# Binder substitutions against a phasin domain-containing protein

The target is a phasin domain-containing protein from Burkholderiales.

Target sequence: MTHGRPPRRPSRVSLAPIRLARNGAALLTSAELANTLDPLRAAARALREGVATELDWSIVASALNVAQAIEQLGVVRGLGEHFRSAELALHGIEQRAMASGEWKATALYYQELDHINAAVDLHEFQLRRLSFSEVSRAVKKAAGEIRSTGGRVITPAAQQADMLQEAS

Starting binder: MGMYGYPLSQEEFDRLLRAARELAEEVRRTGDLSRMPELLSVFALLARLIFANRVRARQGEPLFSEENIERLKDMFDELFEVLEAVQ

The predicted pose of the binder on its target:
């Protein structure tokens, strides 16, 4: 549909506020950054403390989807290896937490903790350097990725491990 | 069991969907980009539940009733629509 046929309107003259796009070229405000990063750091802390819920895990995993999308945008580059290491860590955590068939919080290995902490700090670095428009684009790309993966972590190493498991 | 666990009680399931709807409505109303990561993570959790149910249903042991899986898929689609809008 290309001709912009208007949606059906109430019979009254519509004076409803037109929602204007945010200035896409502006960086995130301090409030936007805190609201994004504080839940992420809380979820990472729950993982570190061995009390993470599946939602906590998903908060960190979806942040990594956004981080990888940002790498693909090319505005901030060279961090992909670090995000892949954190994704591998999240995959390992997921496998252990779901081993019984239902999510149970699990302890982390030292290397997993290091990789996740580093990735969270690097994601903050990305977010401080991106415009609203770039972050929005990255989030949309991450949503598409989550939809296609079923909310699971997919890395070359994790994909190979999952394929071997499924073949059994 | 907490917010997510198996088996998920009907009360826990309803609470999850209510929380997801309230978050989606808030994001839709405010356009607040800072709430998008939270919305994305709930979206991811719903994706995981839908996938898990599909796997278990192929084994004859679905995790959710037909009514509840349809409610879950509807919420998932709604969250995707919000994530795609003007963000």
């Amino acid at each position: 549909m290309t001709h912009g046929r208007p949606p059906r309107r109430p019979s009254r003259v519509s004076l409803a506020p037109i929602r204007l796009a945010r200035n896409g070229a502006a960086l995130l405000t301090s409030a936007e950054l805190a609201n994004t990063l504080d839940p992420l750091r809380a979820a990472a802390r729950a993982l570190r403390e061995g009390v993470a819920t599946e939602l906590d895990w998903s908060i960190v995993a979806s942040a990594l989807n956004v981080a990888q999308a940002i790498e693909q945008l090319g505005v901030v580059r060279g961090l992909g290896e670090h995000f892949r290491s954190a994704e591998l860590a999240l995959h390992g955590i997921e496998q252990r937490a779901m081993a019984s068939g239902e999510w149970k919080a699990t302890a982390l290995y030292y290397q997993e903790l290091d990789h996740i902490n580093a990735a969270v700090d690097l994601h903050e670095f990305q977010l401080r350097r991106l415009s609203f428009s770039e972050v929005s684009r990255a989030v949309k790309k991450a949503a598409g990725e989550i939809r296609s993966t079923g909310g699971r972590v997919i890395t070359p190493a994790a994909q190979q491990a999952d394929m071997l498991q499924e073949a059994s | 069991m907490g917010m997510y666990g198996y088996p998920l009680s009907q009360e826990e399931f309803d609470r999850l969907l209510r929380a997801a709807r309230e978050l989606a409505e808030e994001v839709r109303r405010t356009g607040d980009l800072s709430r998008m990561p939270e919305l994305l993570s709930v979206f991811a959790l719903l994706a995981r539940l839908i996938f898990a149910n599909r796997v278990r249903a192929r084994q004859g042991e679905p995790l959710f009733s037909e009514e509840n899986i349809e409610r879950l898929k509807d919420m998932f689609d709604e969250l995707f629509e919000v994530l795609e809008a003007v963000q």

Every structure and effect here comes from comparing computed models, and none is measured.

## Arg48 to Lys, Leu83 to Met

The binder bearing these substitutions is predicted to underperform the parent sequence. In its second helix, Lys48 keeps arginine's salt bridges to target Glu54 and Glu94 but loses contact with target Gly150 and Gly151. In its third helix, Met83 meets target Ala143 just as leucine does. The lost glycine contacts may be the cost.

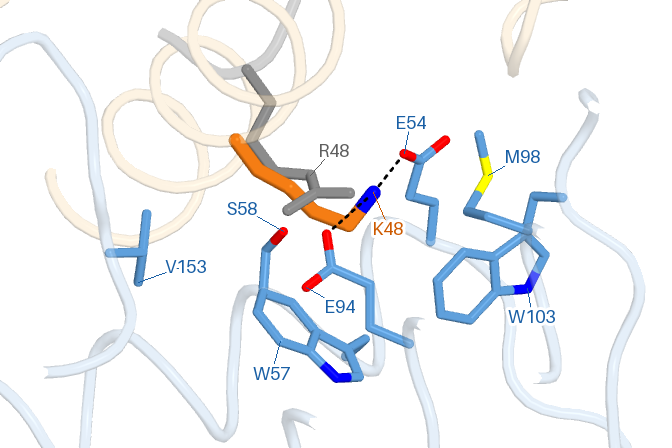
Arg48 to Lys near target Glu54, Trp57 and Glu94, with the old side chain gray, the new one orange and target residues blue. Dashes in these pictures mark polar contacts in a single prediction; some don't hold up in repeat predictions, and the text doesn't count them.

## Phe43 to Leu, Arg48 to Gly

Here the prediction is that binding is sharply down. The model cannot place this mutant reliably. Leucine offers less surface than Phe43 to target Ala143 and Ile146, while glycine removes Arg48's charge and loosens the helix, so either could contribute.

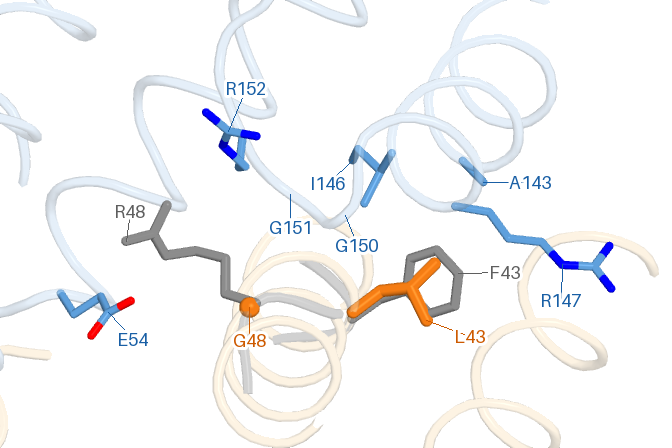
Phe43 to Leu and Arg48 to Gly, overlaid on the parent pose near target Glu54, Ala143 and Ile146.

## Ser41 to Glu, Leu45 to Tyr

According to the prediction, this mutant binds far worse than the parent sequence. Glu41 still touches target Ile59, and Tyr45 adds target Ser58 to leucine's partners, Glu54 and Leu55. However, the binder shifts, bringing its Arg48 near the similarly charged target Arg152. The larger side chains may not fit together in the original arrangement.

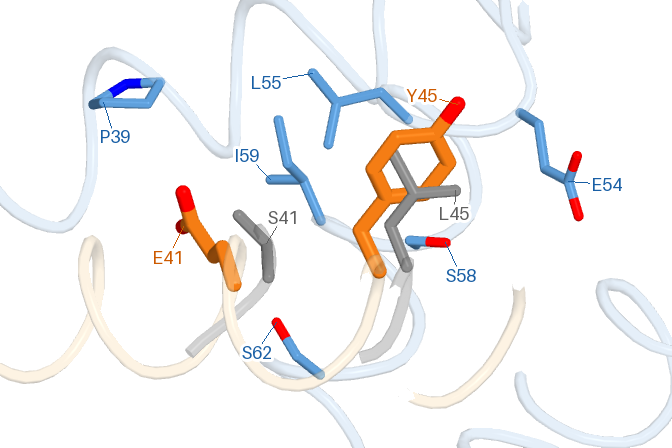
Ser41 to Glu and Leu45 to Tyr near target Glu54, Leu55, Ser58 and Ile59.

## Tyr4 to Phe, Leu83 to Arg

Of the two, parent and mutant, the parent is the better predicted binder by far. No dependable complex emerges. The binder's loop residue Tyr4 only grazes target Glu54, so the likelier problem is putting a charge where Leu83 rests against target Ala143.

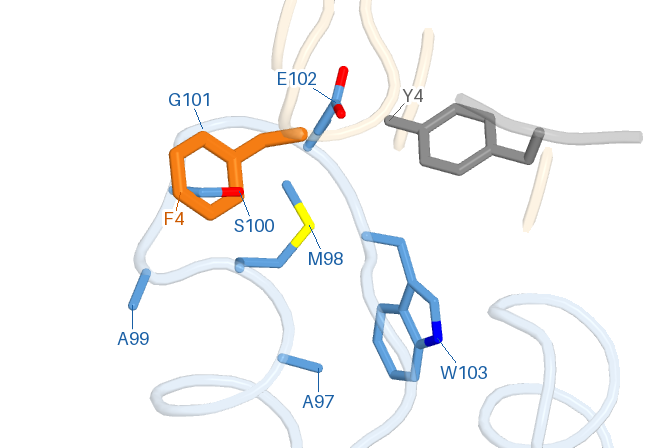
Tyr4 to Phe, overlaid on the parent pose near target Gly101, Glu102 and Trp103.

## Arg48 to Lys, Phe80 to Met

This mutant falls far short of the parent sequence in the model. Lys48 again keeps both salt bridges but loses the target glycines. Met80, in the third helix, retains target Ala143 but gives up the ring's contact with Arg147. Binder residues 40, 47 and 51 also lose contacts, suggesting a broadly looser fit.

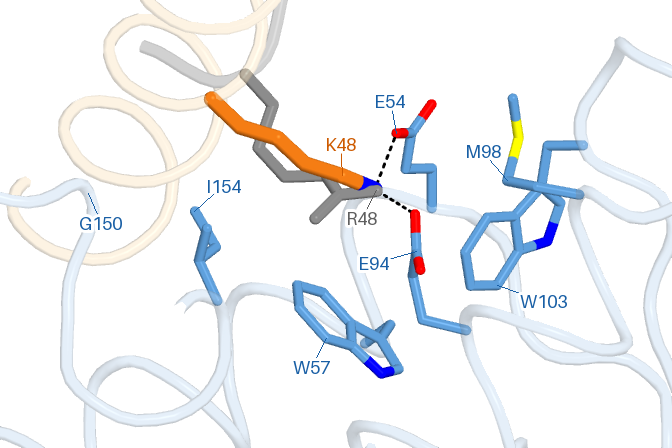
Arg48 to Lys near target Glu54, Trp57 and Glu94.

## Ala44 to Asp, Phe80 to Leu

The predicted call for this pair is a steep drop in binding, with no trustworthy placement. Aspartate puts a negative charge where Ala44 meets the hydrophobic target Ile146, which is plausibly costly. Leucine also removes the ring lying against target Ala143 and Arg147.

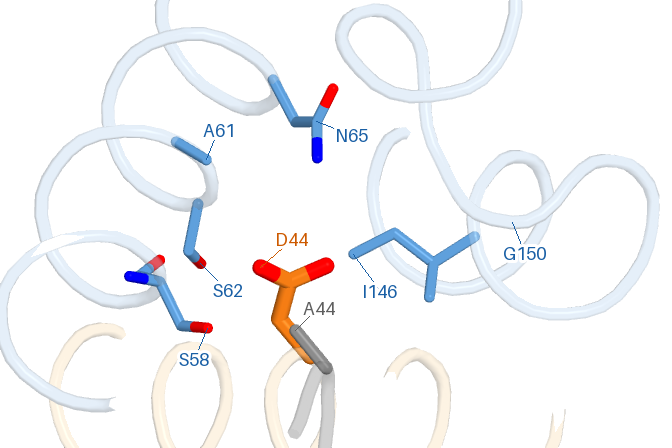
Ala44 to Asp near target Ser58, Ser62 and Ile146.

## Phe43 to Trp, Arg48 to Thr

The prediction has this mutant binding much worse than the parent, and its position is uncertain. Threonine cannot reproduce Arg48's salt bridges to target Glu54 and Glu94, and tryptophan may crowd target Ala143 and Ile146.

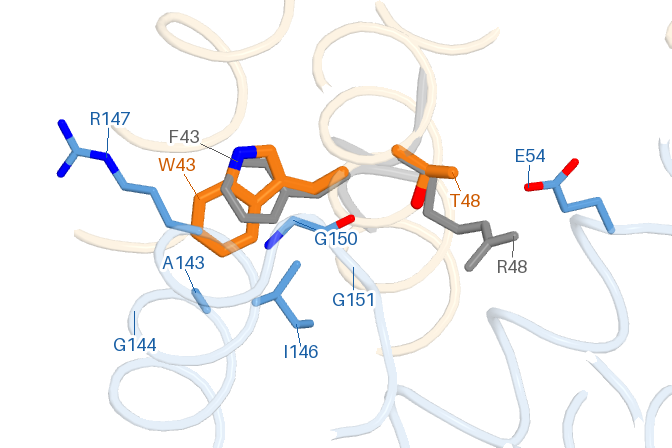
Phe43 to Trp and Arg48 to Thr, overlaid on the parent pose near target Glu54, Ala143 and Ile146.

## Leu40 to Phe, Ala44 to Leu

Between parent and mutant, the model strongly prefers the parent. Phe40 gains target Val66 and Val139 but leaves Ser62, which Leu44 now touches. The binder moves, and its Arg48 loses the backbone hydrogen bond to target Gly150 and contact with Gly151. Extra bulk one helical turn apart may disturb the seating.

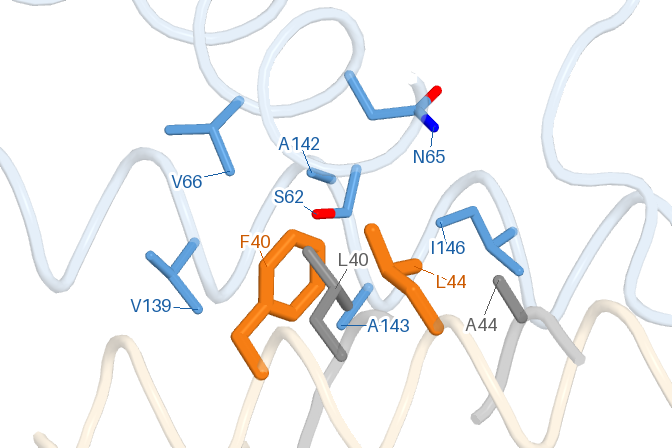
Leu40 to Phe and Ala44 to Leu near target Ser62, Val66, Val139 and Ile146.

## Ala47 to Leu, Leu83 to His

The binder with this pair is predicted to underperform the parent by a wide margin, and no reliable arrangement is found. Ala47 sits against target Gly150, probably with little room for leucine. Histidine also makes the contact with target Ala143 more polar.

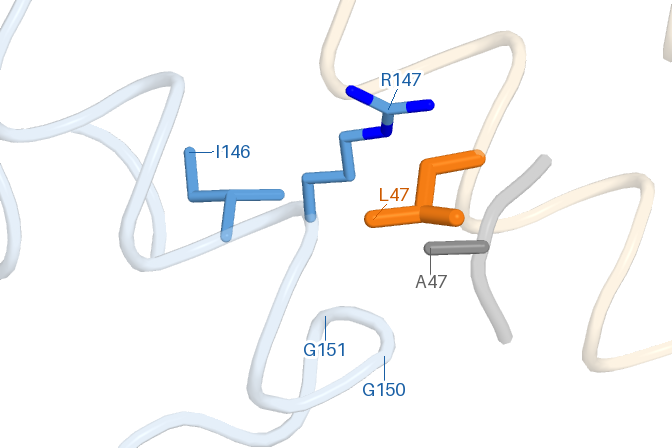
Ala47 to Leu near target Ile146, Arg147, Gly150 and Gly151.

## Leu40 to Glu, Arg48 to Phe

For these substitutions, computed binding is far down. The complex is too uncertain to read, but both changes look chemically mismatched. Glu40 brings charge to leucine's site among target Ala142, Ala143 and Ile146, while Phe48 cannot pair with the target glutamates.

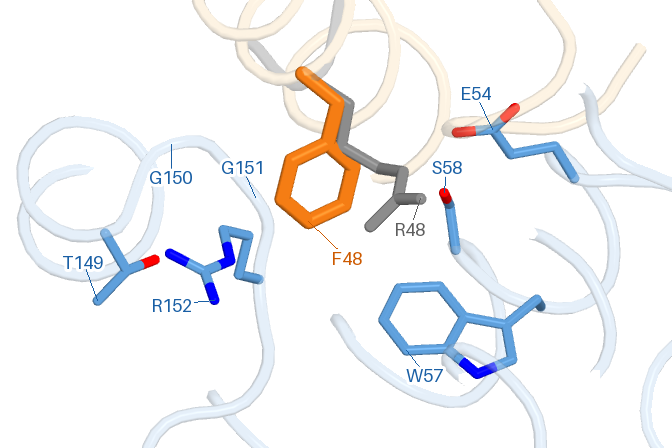
Arg48 to Phe, overlaid on the parent pose near target Glu54, Trp57 and Gly150.

## Ala44 to His, Phe51 to Asp

According to the prediction, this mutant binds better than the parent sequence. Where Ala44 touches only target Ile146, histidine also reaches Trp57, Ser58, Ala61, Ser62 and Gly151, hydrogen bonding to Ser58 and the Gly151 backbone. Asp51 replaces a ring's contact with target Arg152 with a salt bridge.

Either gain could offset the loss of binder Arg48's backbone hydrogen bond and the approach of binder Arg54 to target Arg152. Both substitutions enter the parent sequence.

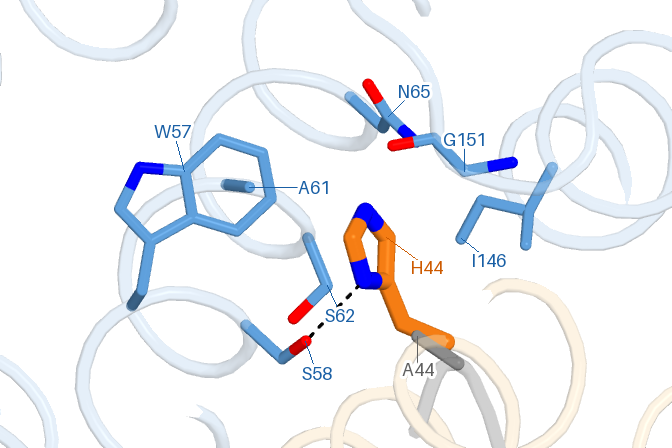
Ala44 to His near target Trp57, Ser58, Ser62, Ile146 and Gly151.

## Leu40 to Val, His44 to Met

Of the new parent and this mutant, the parent is expected to bind far better. Val40 loses target Ala143 and only brushes Ser62 and Ile146. Met44 loses target Trp57 and both of histidine's hydrogen bonds. The pair probably leaves the center of the interface less well filled.

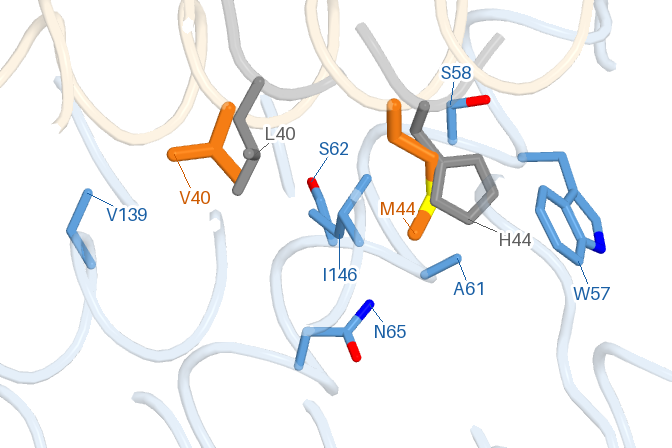
Leu40 to Val and His44 to Met near target Trp57, Ser58, Ser62 and Ile146.

## Pro37 to Phe, Glu84 to Gln

The binder carrying these substitutions outperforms the parent in the model. Pro37, in the second helix, touches only target Thr36, whereas phenylalanine also reaches Val66, Val135 and Val139. Gln84, in the third, adds a hydrogen bond to the backbone of target Lys140.

Covering the valines is a plausible benefit, though it is not tested alone. Binder His44 loses both hydrogen bonds, so these seem dispensable. Both substitutions are carried forward.

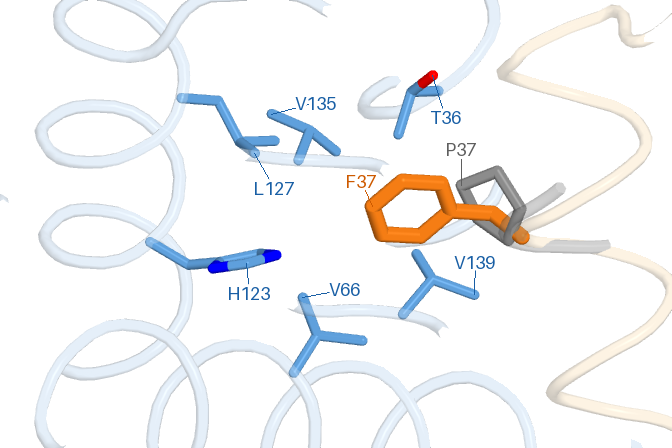
Pro37 to Phe near target Thr36, Val66, Val135 and Val139.

## Phe43 to Met, Phe80 to Trp

The call here is that predicted binding is flat. Both new residues keep target Ala143, and Trp80 keeps Arg147, but Met43 loses Ile146 and Trp80 loses Gly144. Binder Phe76 picks up Ile146, perhaps compensating. The parent sequence stays.

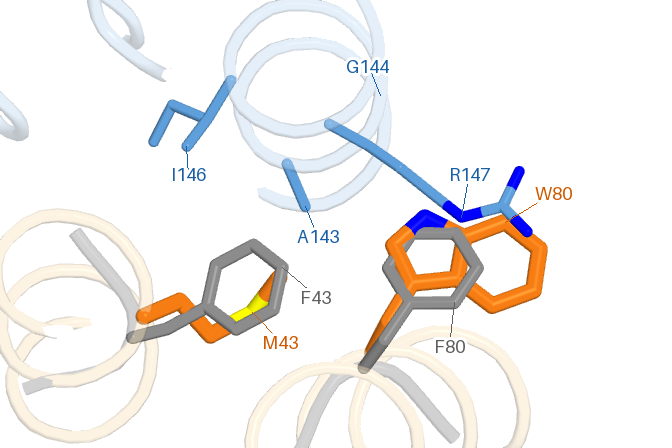
Phe43 to Met and Phe80 to Trp near target Ala143, Gly144, Ile146 and Arg147.

## Phe43 to Met, His44 to Arg

This mutant is predicted to bind about as well as the parent, which is retained. Met43 again loses target Ile146. Arg44 keeps histidine's neighbors and hydrogen bonds to target Asn65 and the Gly151 backbone, suggesting that this site accepts more than one large polar side chain.

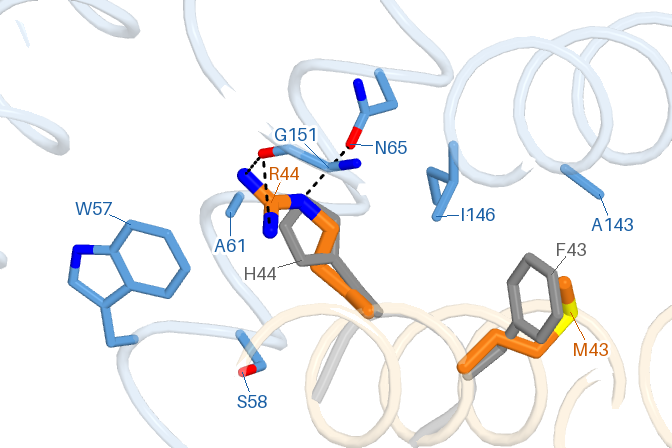
Phe43 to Met and His44 to Arg near target Trp57, Asn65, Ile146 and Gly151.

## Leu45 to Tyr, Gln84 to Arg

Between parent and mutant, neither is the clearly better predicted binder. Tyr45 meets target Glu54 and Leu55 as leucine does, while Arg84 loses the hydrogen bonds to target Lys140. Tyrosine's tolerance here points to Glu41 in the earlier pairing, although the parent has since changed. Neither substitution is kept.

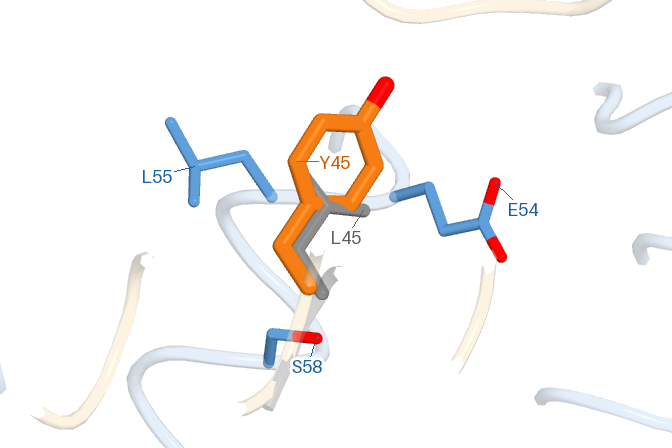
Leu45 to Tyr near target Glu54, Leu55 and Ser58.

## What the predictions favor

The best design combines Pro37 to Phe, Ala44 to His, Phe51 to Asp and Glu84 to Gln. It has a confidently modelled interface and is predicted to bind far better than the starting binder.

Final binder: MGMYGYPLSQEEFDRLLRAARELAEEVRRTGDLSRMFELLSVFHLLARLIDANRVRARQGEPLFSEENIERLKDMFDELFEVLQAVQ

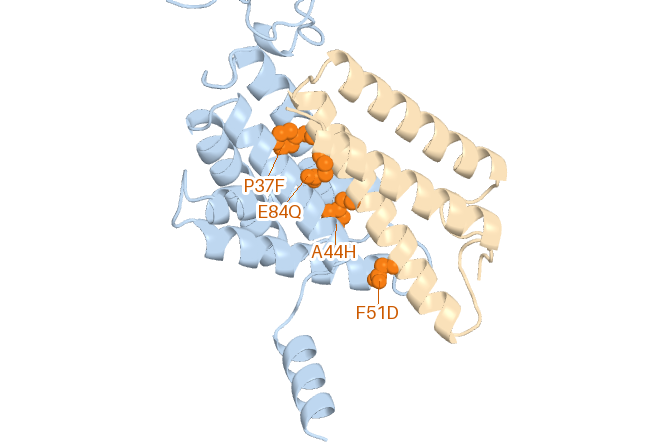
The final complex, with the target pale blue, the binder pale orange and substituted side chains as orange spheres.

Because substitutions come in pairs, individual preferences are inferences. The binder's second helix carries most of the interface. The predictions favor hydrophobic residues at 33 and 37 against target Phe132 and the nearby valines, leucine at 40, and phenylalanine or methionine at 43 against target Ala143. They favor histidine or arginine at 44, a small residue at 47, arginine at 48 near target Glu94, and aspartate at 51 facing target Arg152. In the third helix, an aromatic residue at 80 and leucine at 83 suit the target surface around Ala143, while the hydrogen bonds at 84 seem optional.

The models argue against acidic residues at 40, 41 or 44, larger or smaller replacements for Leu40, bulk at 47, polar residues at 83, and replacing Arg48, even with lysine.